# Fitting a Nanobody to a Fungal Lectin Domain

How do you cover greasy side chains without stranding the polar groups beside them? That is the problem at this site on a ricin B lectin domain-containing protein from Rhizopogon, where loops present the target's F42 and I63 alongside charged D39 and exposed backbone.

The target sequence: MSEFPEEKAYYIQNSKETSRIASVYVSKGKPFYAQPKSDNFFQKFNLKYIDKSKGLCIITESITQDSAGLPFVQANAPVLGMQIPQEWTFKQTAIGHYSIGMFSNKIEYVWDLSRQSEDDHKIVIKPNTHQELQSWTFVESNL

The starting nanobody: EVQLVESGGGVVQPGGSLRLSCVASRISLKNHIVAWYRQTPGNQRDWLATIFSSGSTKYADSVKGRFTVSRDNAKNTVYLQMNSLRPEDTALYYCRDVNYNYWGQGTLVTVSS

A model of the two together, with the target as the first chain:
Amino acid sequence: MSEFPEEKAYYIQNSKETSRIASVYVSKGKPFYAQPKSDNFFQKFNLKYIDKSKGLCIITESITQDSAGLPFVQANAPVLGMQIPQEWTFKQTAIGHYSIGMFSNKIEYVWDLSRQSEDDHKIVIKPNTHQELQSWTFVESNL
Amino acid sequence: EVQLVESGGGVVQPGGSLRLSCVASRISLKNHIVAWYRQTPGNQRDWLATIFSSGSTKYADSVKGRFTVSRDNAKNTVYLQMNSLRPEDTALYYCRDVNYNYWGQGTLVTVSS
């Protein structure tokens, strides 16, 4: 039984705010947010592994085909829809729950659901502090 | 067998208009997400427009304001109305039923000047 999700289309659900899933309003150059399910957003993501045994993956929006990426690597950098793919490493935070991250200068940065008022549920990267807002589940999308 | 068939492509001068149709057989497009893409040789398919099951629509910036996607459930058809066409719109145009990941075979649009 694989410890990482299969290569399918998923909603990427926040582990703490479980009604909220990764969402992008306009694919290119716009930040990801965690929002409720809605036709106002693109919210279905395909996984394509570079190395599944290590959880190394590209995350691509199913309709626009833009990938989850970064403009730069520092705390609070937004996750964006980008044409050039970013490699993300999944690590289990609990059974069926994962951090989504990468290393830069020996710091692990992970997807973090921002709770700052000016960011209004924006998905950013931050140093891994093992918080539940930094944990996600992959919920199979049939539609 | 299931088919999506695009039609309505052709040769048009810059500034002209075309309406593309995507007709499905053996499946219903009602309540499905349907999207339009285009492709030039040697490149990946570019997403252009989506009509969601709710009837909501979204457009790529390159076509917003010029292209309109619509649905006619009685005819099991999704349309792409293309106005103010430019030479860079020359491409093979595809429709896709996103729910089942079915693609049409494409219809060629040539905008010549």
């Amino acid at each position: 039984m694989s410890e990482f999700p299969e290569e399918k289309a998923y909603y990427i659900q926040n582990s703490k705010e479980t009604s909220r899933i990764a969402s992008v309003y306009v694919s290119k150059g716009k930040p990801f947010y965690a929002q409720p399910k809605s036709d106002n957003f693109f919210q279905k993501f395909n996984l394509k592994y570079i190395d599944k045994s290590k959880g190394l993956c590209i995350i691509t929006e199913s309709i626009t085909q833009d990938s989850a990426g970064l403009p730069f690597v520092q705390a609070n950098a937004p996750v964006l829809g980008m044409q050039i793919p970013q490699e993300w490493t999944f690590k289990q935070t609990a059974i069926g729950h994962y951090s989504i991250g990468m290393f830069s200068n020996k710091i692990e940065y992970v997807w973090d659901l921002s709770r700052q008022s000016e960011d209004d549920h924006k998905i950013v990267i931050k140093p891994n502090t093992h918080q539940e807002l930094q944990s996600w589940t992959f919920v199979e999308s049939n539609l | 067998e299931v088919q999506l068939v695009e039609s309505g492509g052709g040769v048009v001068q810059p500034g002209g208009s075309l309406r593309l149709s995507c007709v499905a057989s053996r499946i219903s497009l009602k309540n499905h997400i349907v999207a339009w893409y285009r492709q030039t040789p040697g490149n990946q398919r570019d997403w252009l427009a989506t009509i969601f099951s709710s009837g909501s629509t979204k457009y790529a910036d390159s076509v917003k304001g010029r292209f309109t996607v619509s649905r006619d459930n009685a005819k099991n058809t999704v349309y792409l109305q293309m106005n103010s066409l430019r030479p860079e719109d020359t491409a093979l145009y595809y429709c896709r039923d996103v729910n089942y990941n079915y693609w049409g075979q494409g219809t060629l649009v040539t905008v010549s000047s």

Every structure and binding effect here is computed, not measured. Numbering runs sequentially along each chain, without an antibody scheme. Each variant makes one swap in the parent, the best design so far.

## CDR3 and CDR2 at the loop patch

Problem: Would V98L, in CDR3, be a step backward for this binder?

Solution: Yes, predicted binding worsens. The parent's V98 rests against the target's I63, while the leucine variant has no reliable docking position. The longer side chain may not fit.

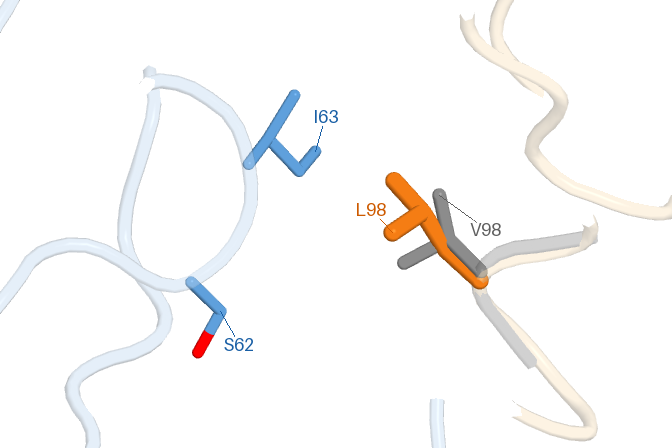
V98L overlaid on the parent's pose near S62 and I63, with the old side chain gray, the new one orange and target residues blue. Each close-up shows one of several predicted models, with close polar atoms joined by dashes; the text goes by what most predictions agree on, which may be fewer bonds.

Problem: Does binding get worse or better with F52Q, in CDR2?

Solution: Better, the prediction says. F52 lies against the target's D39 and F42, whereas glutamine only grazes D39. Contacts alone don't explain the gain, though an amide may suit a charged neighbor better than a ring does. F52Q joins the parent.

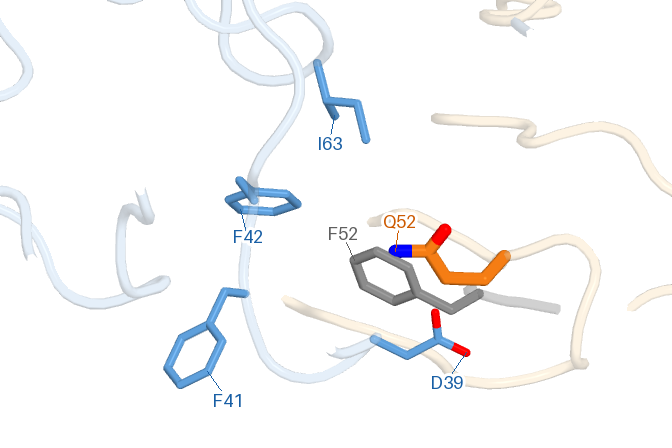
F52Q beside the target's D39, F41, F42 and I63.

## CDR3 and the target's backbone

Problem: Which direction does affinity move with R96E, in CDR3?

Solution: Sharply downward, as modelled. R96 hydrogen-bonds to the backbone of the target's S62. Glutamate reverses the charge and cannot donate such a bond, and no convincing complex emerges.

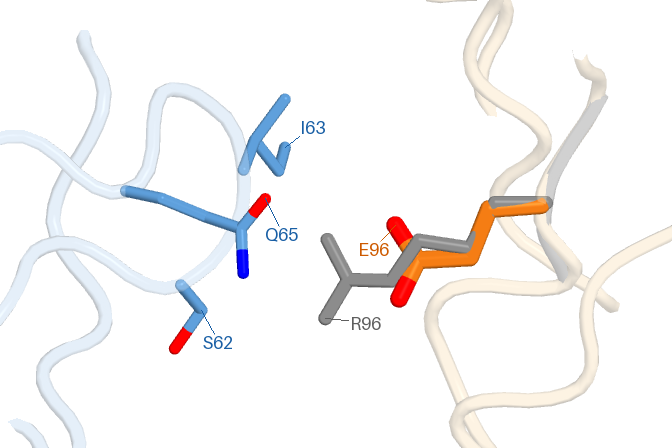
R96E overlaid on the parent's pose near the target's S62, I63 and Q65.

Problem: Would R96Q be a step backward?

Solution: Yes, a big one in the prediction. Glutamine can donate hydrogen bonds, yet the docking turns uncertain. The bond to the target's S62 may need arginine's reach or charge.

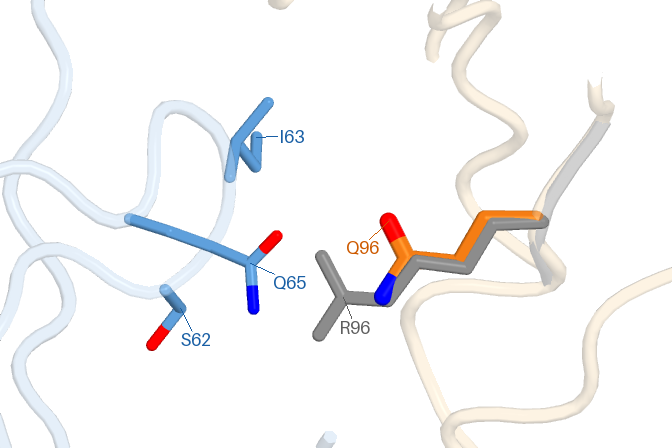
R96Q overlaid on the parent's pose near the target's S62, I63 and Q65.

## CDR1 and CDR3 around I63

Problem: Is binding worse or better with I33T, in CDR1?

Solution: Most likely neither, by the computation. I33 only brushes the target's K44, I63 and L143, and threonine brushes just I63. There seems little to lose, and the parent keeps isoleucine.

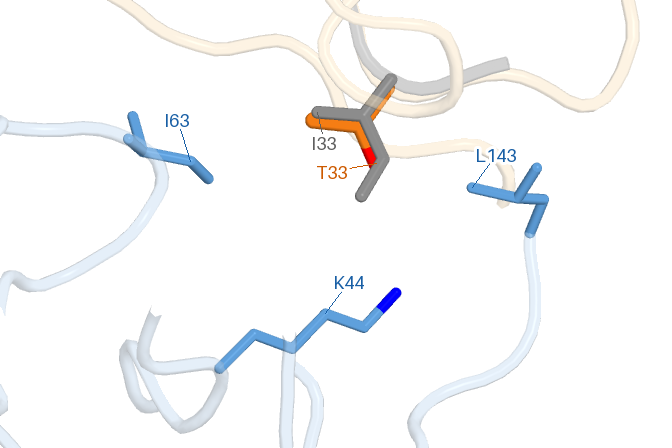
I33T with the target's K44, I63 and L143.

Problem: Where does affinity go with V98I, in CDR3?

Solution: Far downward, the model suggests. Valine's contact with the target's I63 gives way to an unsettled complex. Isoleucine and leucine each add just one carbon, so this spot probably has little spare room.

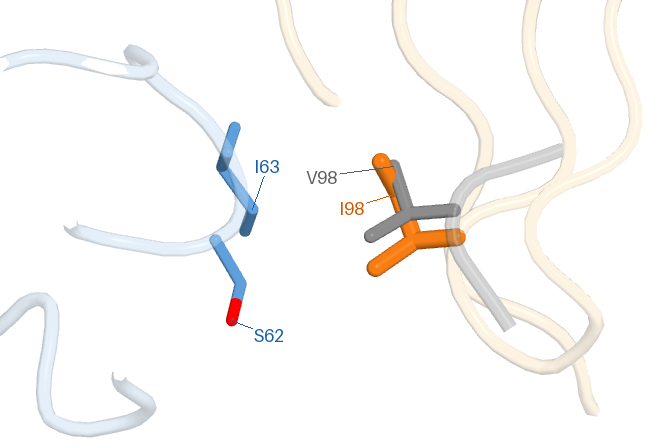
V98I with the target's S62 and I63.

## CDR2 along the D39–F42 loop

Problem: Would K58S, in CDR2, set the binder back?

Solution: Yes, computed binding worsens greatly. In the parent, K58 lies against the target's V26, N40, F41 and F42 and hydrogen-bonds to the D39 backbone. Serine is probably too short to cover that surface, and the variant has no dependable placement.

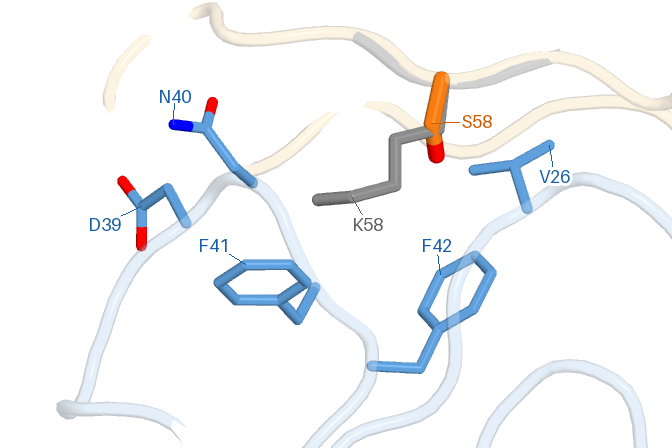
K58S overlaid on the parent's pose near the target's V26, D39, N40, F41 and F42.

Problem: Does K58N make binding worse or better?

Solution: Much worse, by prediction, again without a trustworthy arrangement. Asparagine offers hydrogen bonds but lacks lysine's hydrocarbon stretch, which may be what the target's loop needs.

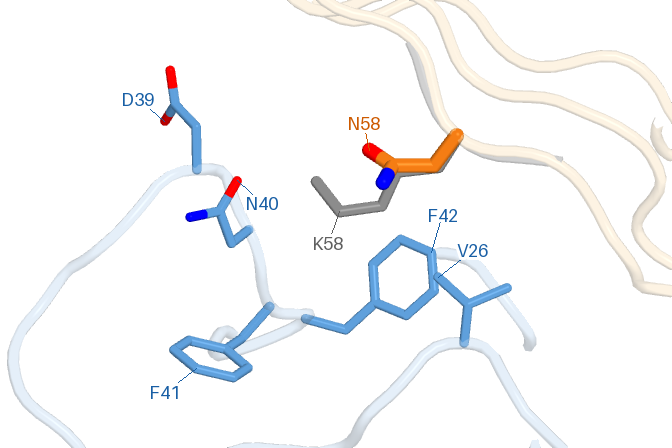
K58N overlaid on the parent's pose near the target's V26, D39, N40, F41 and F42.

## CDR3 beside S62

Problem: Which way does affinity move with R96N?

Solution: Steeply downward, in the model. The parent's bond to the target's S62 backbone gives way to uncertain docking. All the replacements tried here are shorter and lack a positive charge, so we cannot separate those explanations.

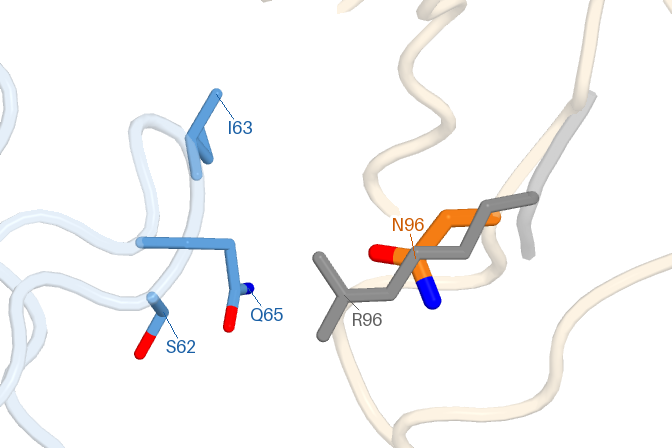
R96N with the target's S62, I63 and Q65.

## CDR2 over F42

Problem: Would T50V, in CDR2, be a step backward?

Solution: No, a large predicted step forward. T50 contacts the target's I63; valine contacts both I63 and F42, and the binder's I33 now settles against I63 too. Trading a hydroxyl for a methyl preserves the shape and probably suits these oily neighbors. T50V joins the parent.

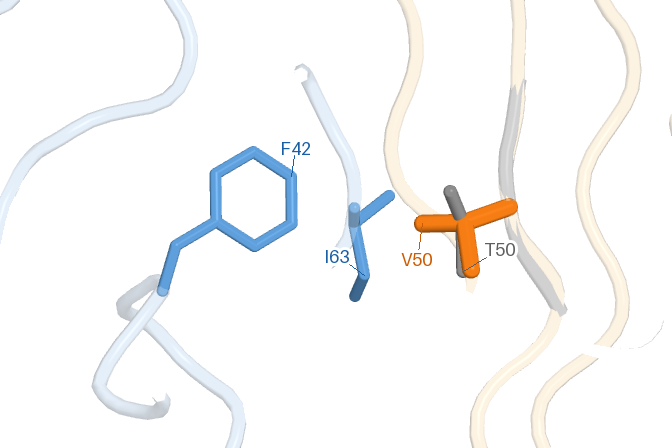
T50V with the target's F42 and I63.

Problem: Is binding worse or better with K58L?

Solution: Better, as computed. Leucine keeps contact with the target's N40 and F42, giving up V26, F41 and lysine's hydrogen bonds to the backbone of D39 and, in this parent, N40.

Elsewhere, the binder's Q52 gains a bond to the D39 backbone and its W103 meets the target's Q65, while its Q44 loses a bond to the target's Q83. Given the serine and asparagine results, nonpolar coverage seems to matter more at 58 than charge. K58L is carried forward.

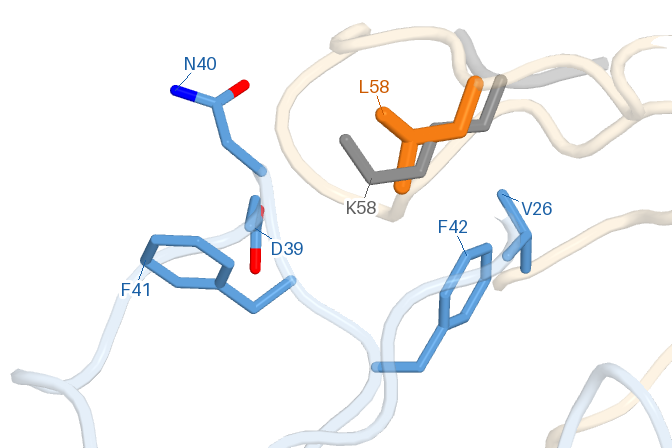
K58L with the target's V26, D39, N40, F41 and F42.

Problem: Which direction does affinity take with L58W?

Solution: Far downward, the prediction says. Tryptophan touches the target's V26, D39 and N40 and bonds to the D39 backbone, but loses leucine's F42 contact. The binder's Q52 loses its own backbone bond, although I33 gains contact with the target's K44. The bulky ring may disturb the fit.

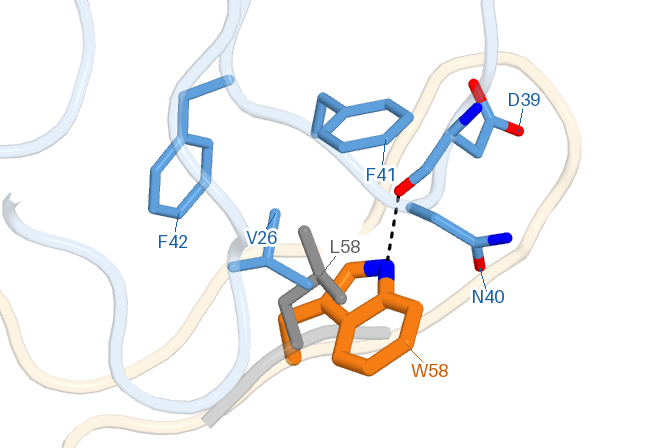
L58W with the target's V26, D39, N40, F41 and F42.

## The interface near L143 and D39

Problem: Would N99I, in CDR3, be a step backward?

Solution: Yes, modelled binding worsens greatly. N99 sits against the target's L143, but isoleucine makes no lasting contact, and the binder's W103 leaves the target's Q65. Although greasier, a branched side chain may shift the CDR3 loop.

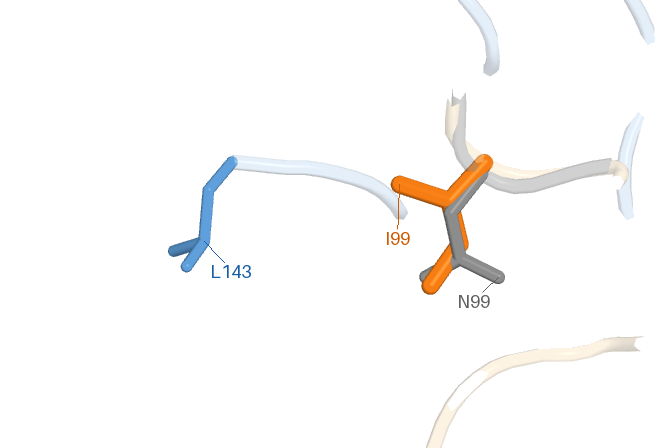
N99I with the target's L143.

Problem: Does binding get worse or better with Q52V, in CDR2?

Solution: Much worse, by the computation. Valine still touches the target's D39 but cannot replace glutamine's hydrogen bond to its backbone. The binder's S56 gains contact with D39, while W103 loses the target's Q65. Since glutamine also outperforms phenylalanine, this position probably favors a polar side chain.

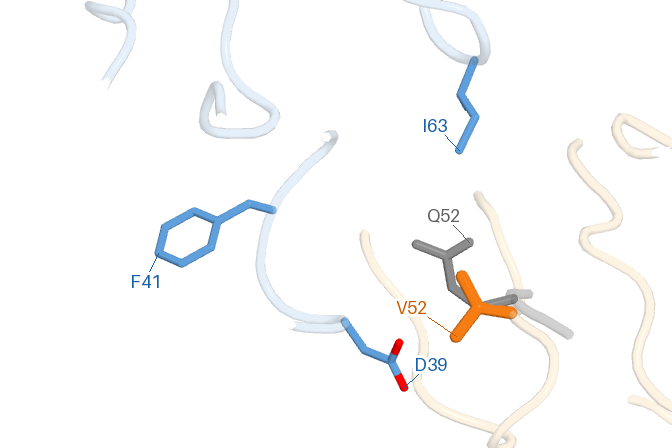
Q52V with the target's D39, F41 and I63.

Problem: Which way does affinity move with S54G, in CDR2?

Solution: Nowhere much; the prediction stays put. S54 hydrogen-bonds to the target's D39, whereas glycine makes no persistent contact, and the binder's W103 again leaves the target's Q65. Neither contact appears essential. The parent keeps serine.

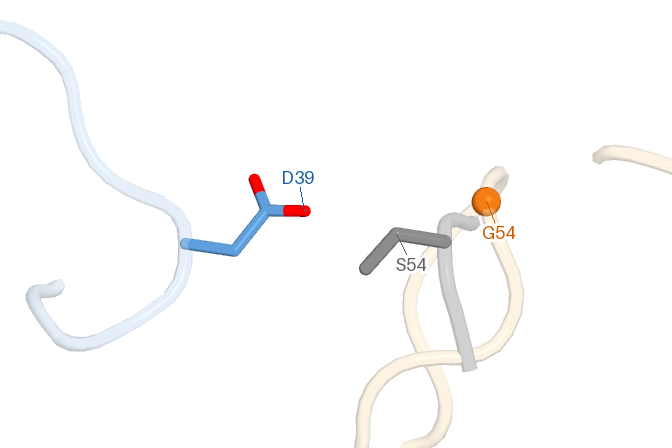
S54G with the target's D39.

## What this target wants

The best design carries F52Q, T50V and K58L. It is predicted to bind far better than the start, with a confidently modelled interface.

Its sequence: EVQLVESGGGVVQPGGSLRLSCVASRISLKNHIVAWYRQTPGNQRDWLAVIQSSGSTLYADSVKGRFTVSRDNAKNTVYLQMNSLRPEDTALYYCRDVNYNYWGQGTLVTVSS

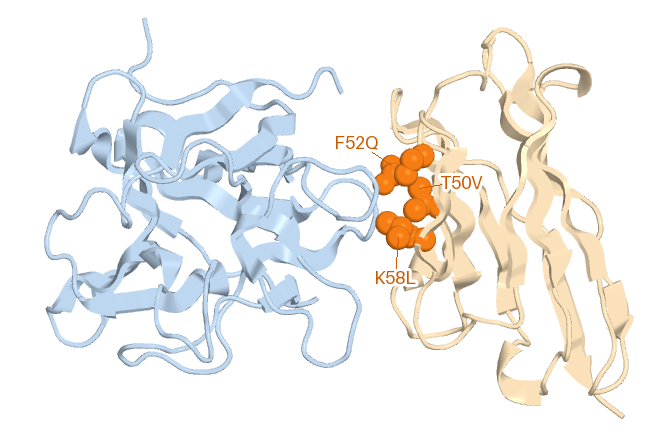
The whole final complex, with the target pale blue, the binder pale orange and side chains that differ from the start as orange spheres.

The predictions favor closely fitted nonpolar cover over the target's F42 and I63: valine at binder positions 50 and 98, and leucine at 58. Framework W47 also covers this patch, and Y37 bonds to the I63 backbone, though neither is varied here.

Around that core, they favor polar partners for the target's backbone, with the binder's Q52 reaching D39 and R96 reaching S62. The binder's N99 is worth keeping beside the target's L143, while positions 33 and 54 tolerate the smaller residues tried.

They argue against enlarging 98, shortening or neutralizing 96, making 52 nonpolar, putting isoleucine at 99, and giving 58 either a short polar side chain or a bulky tryptophan.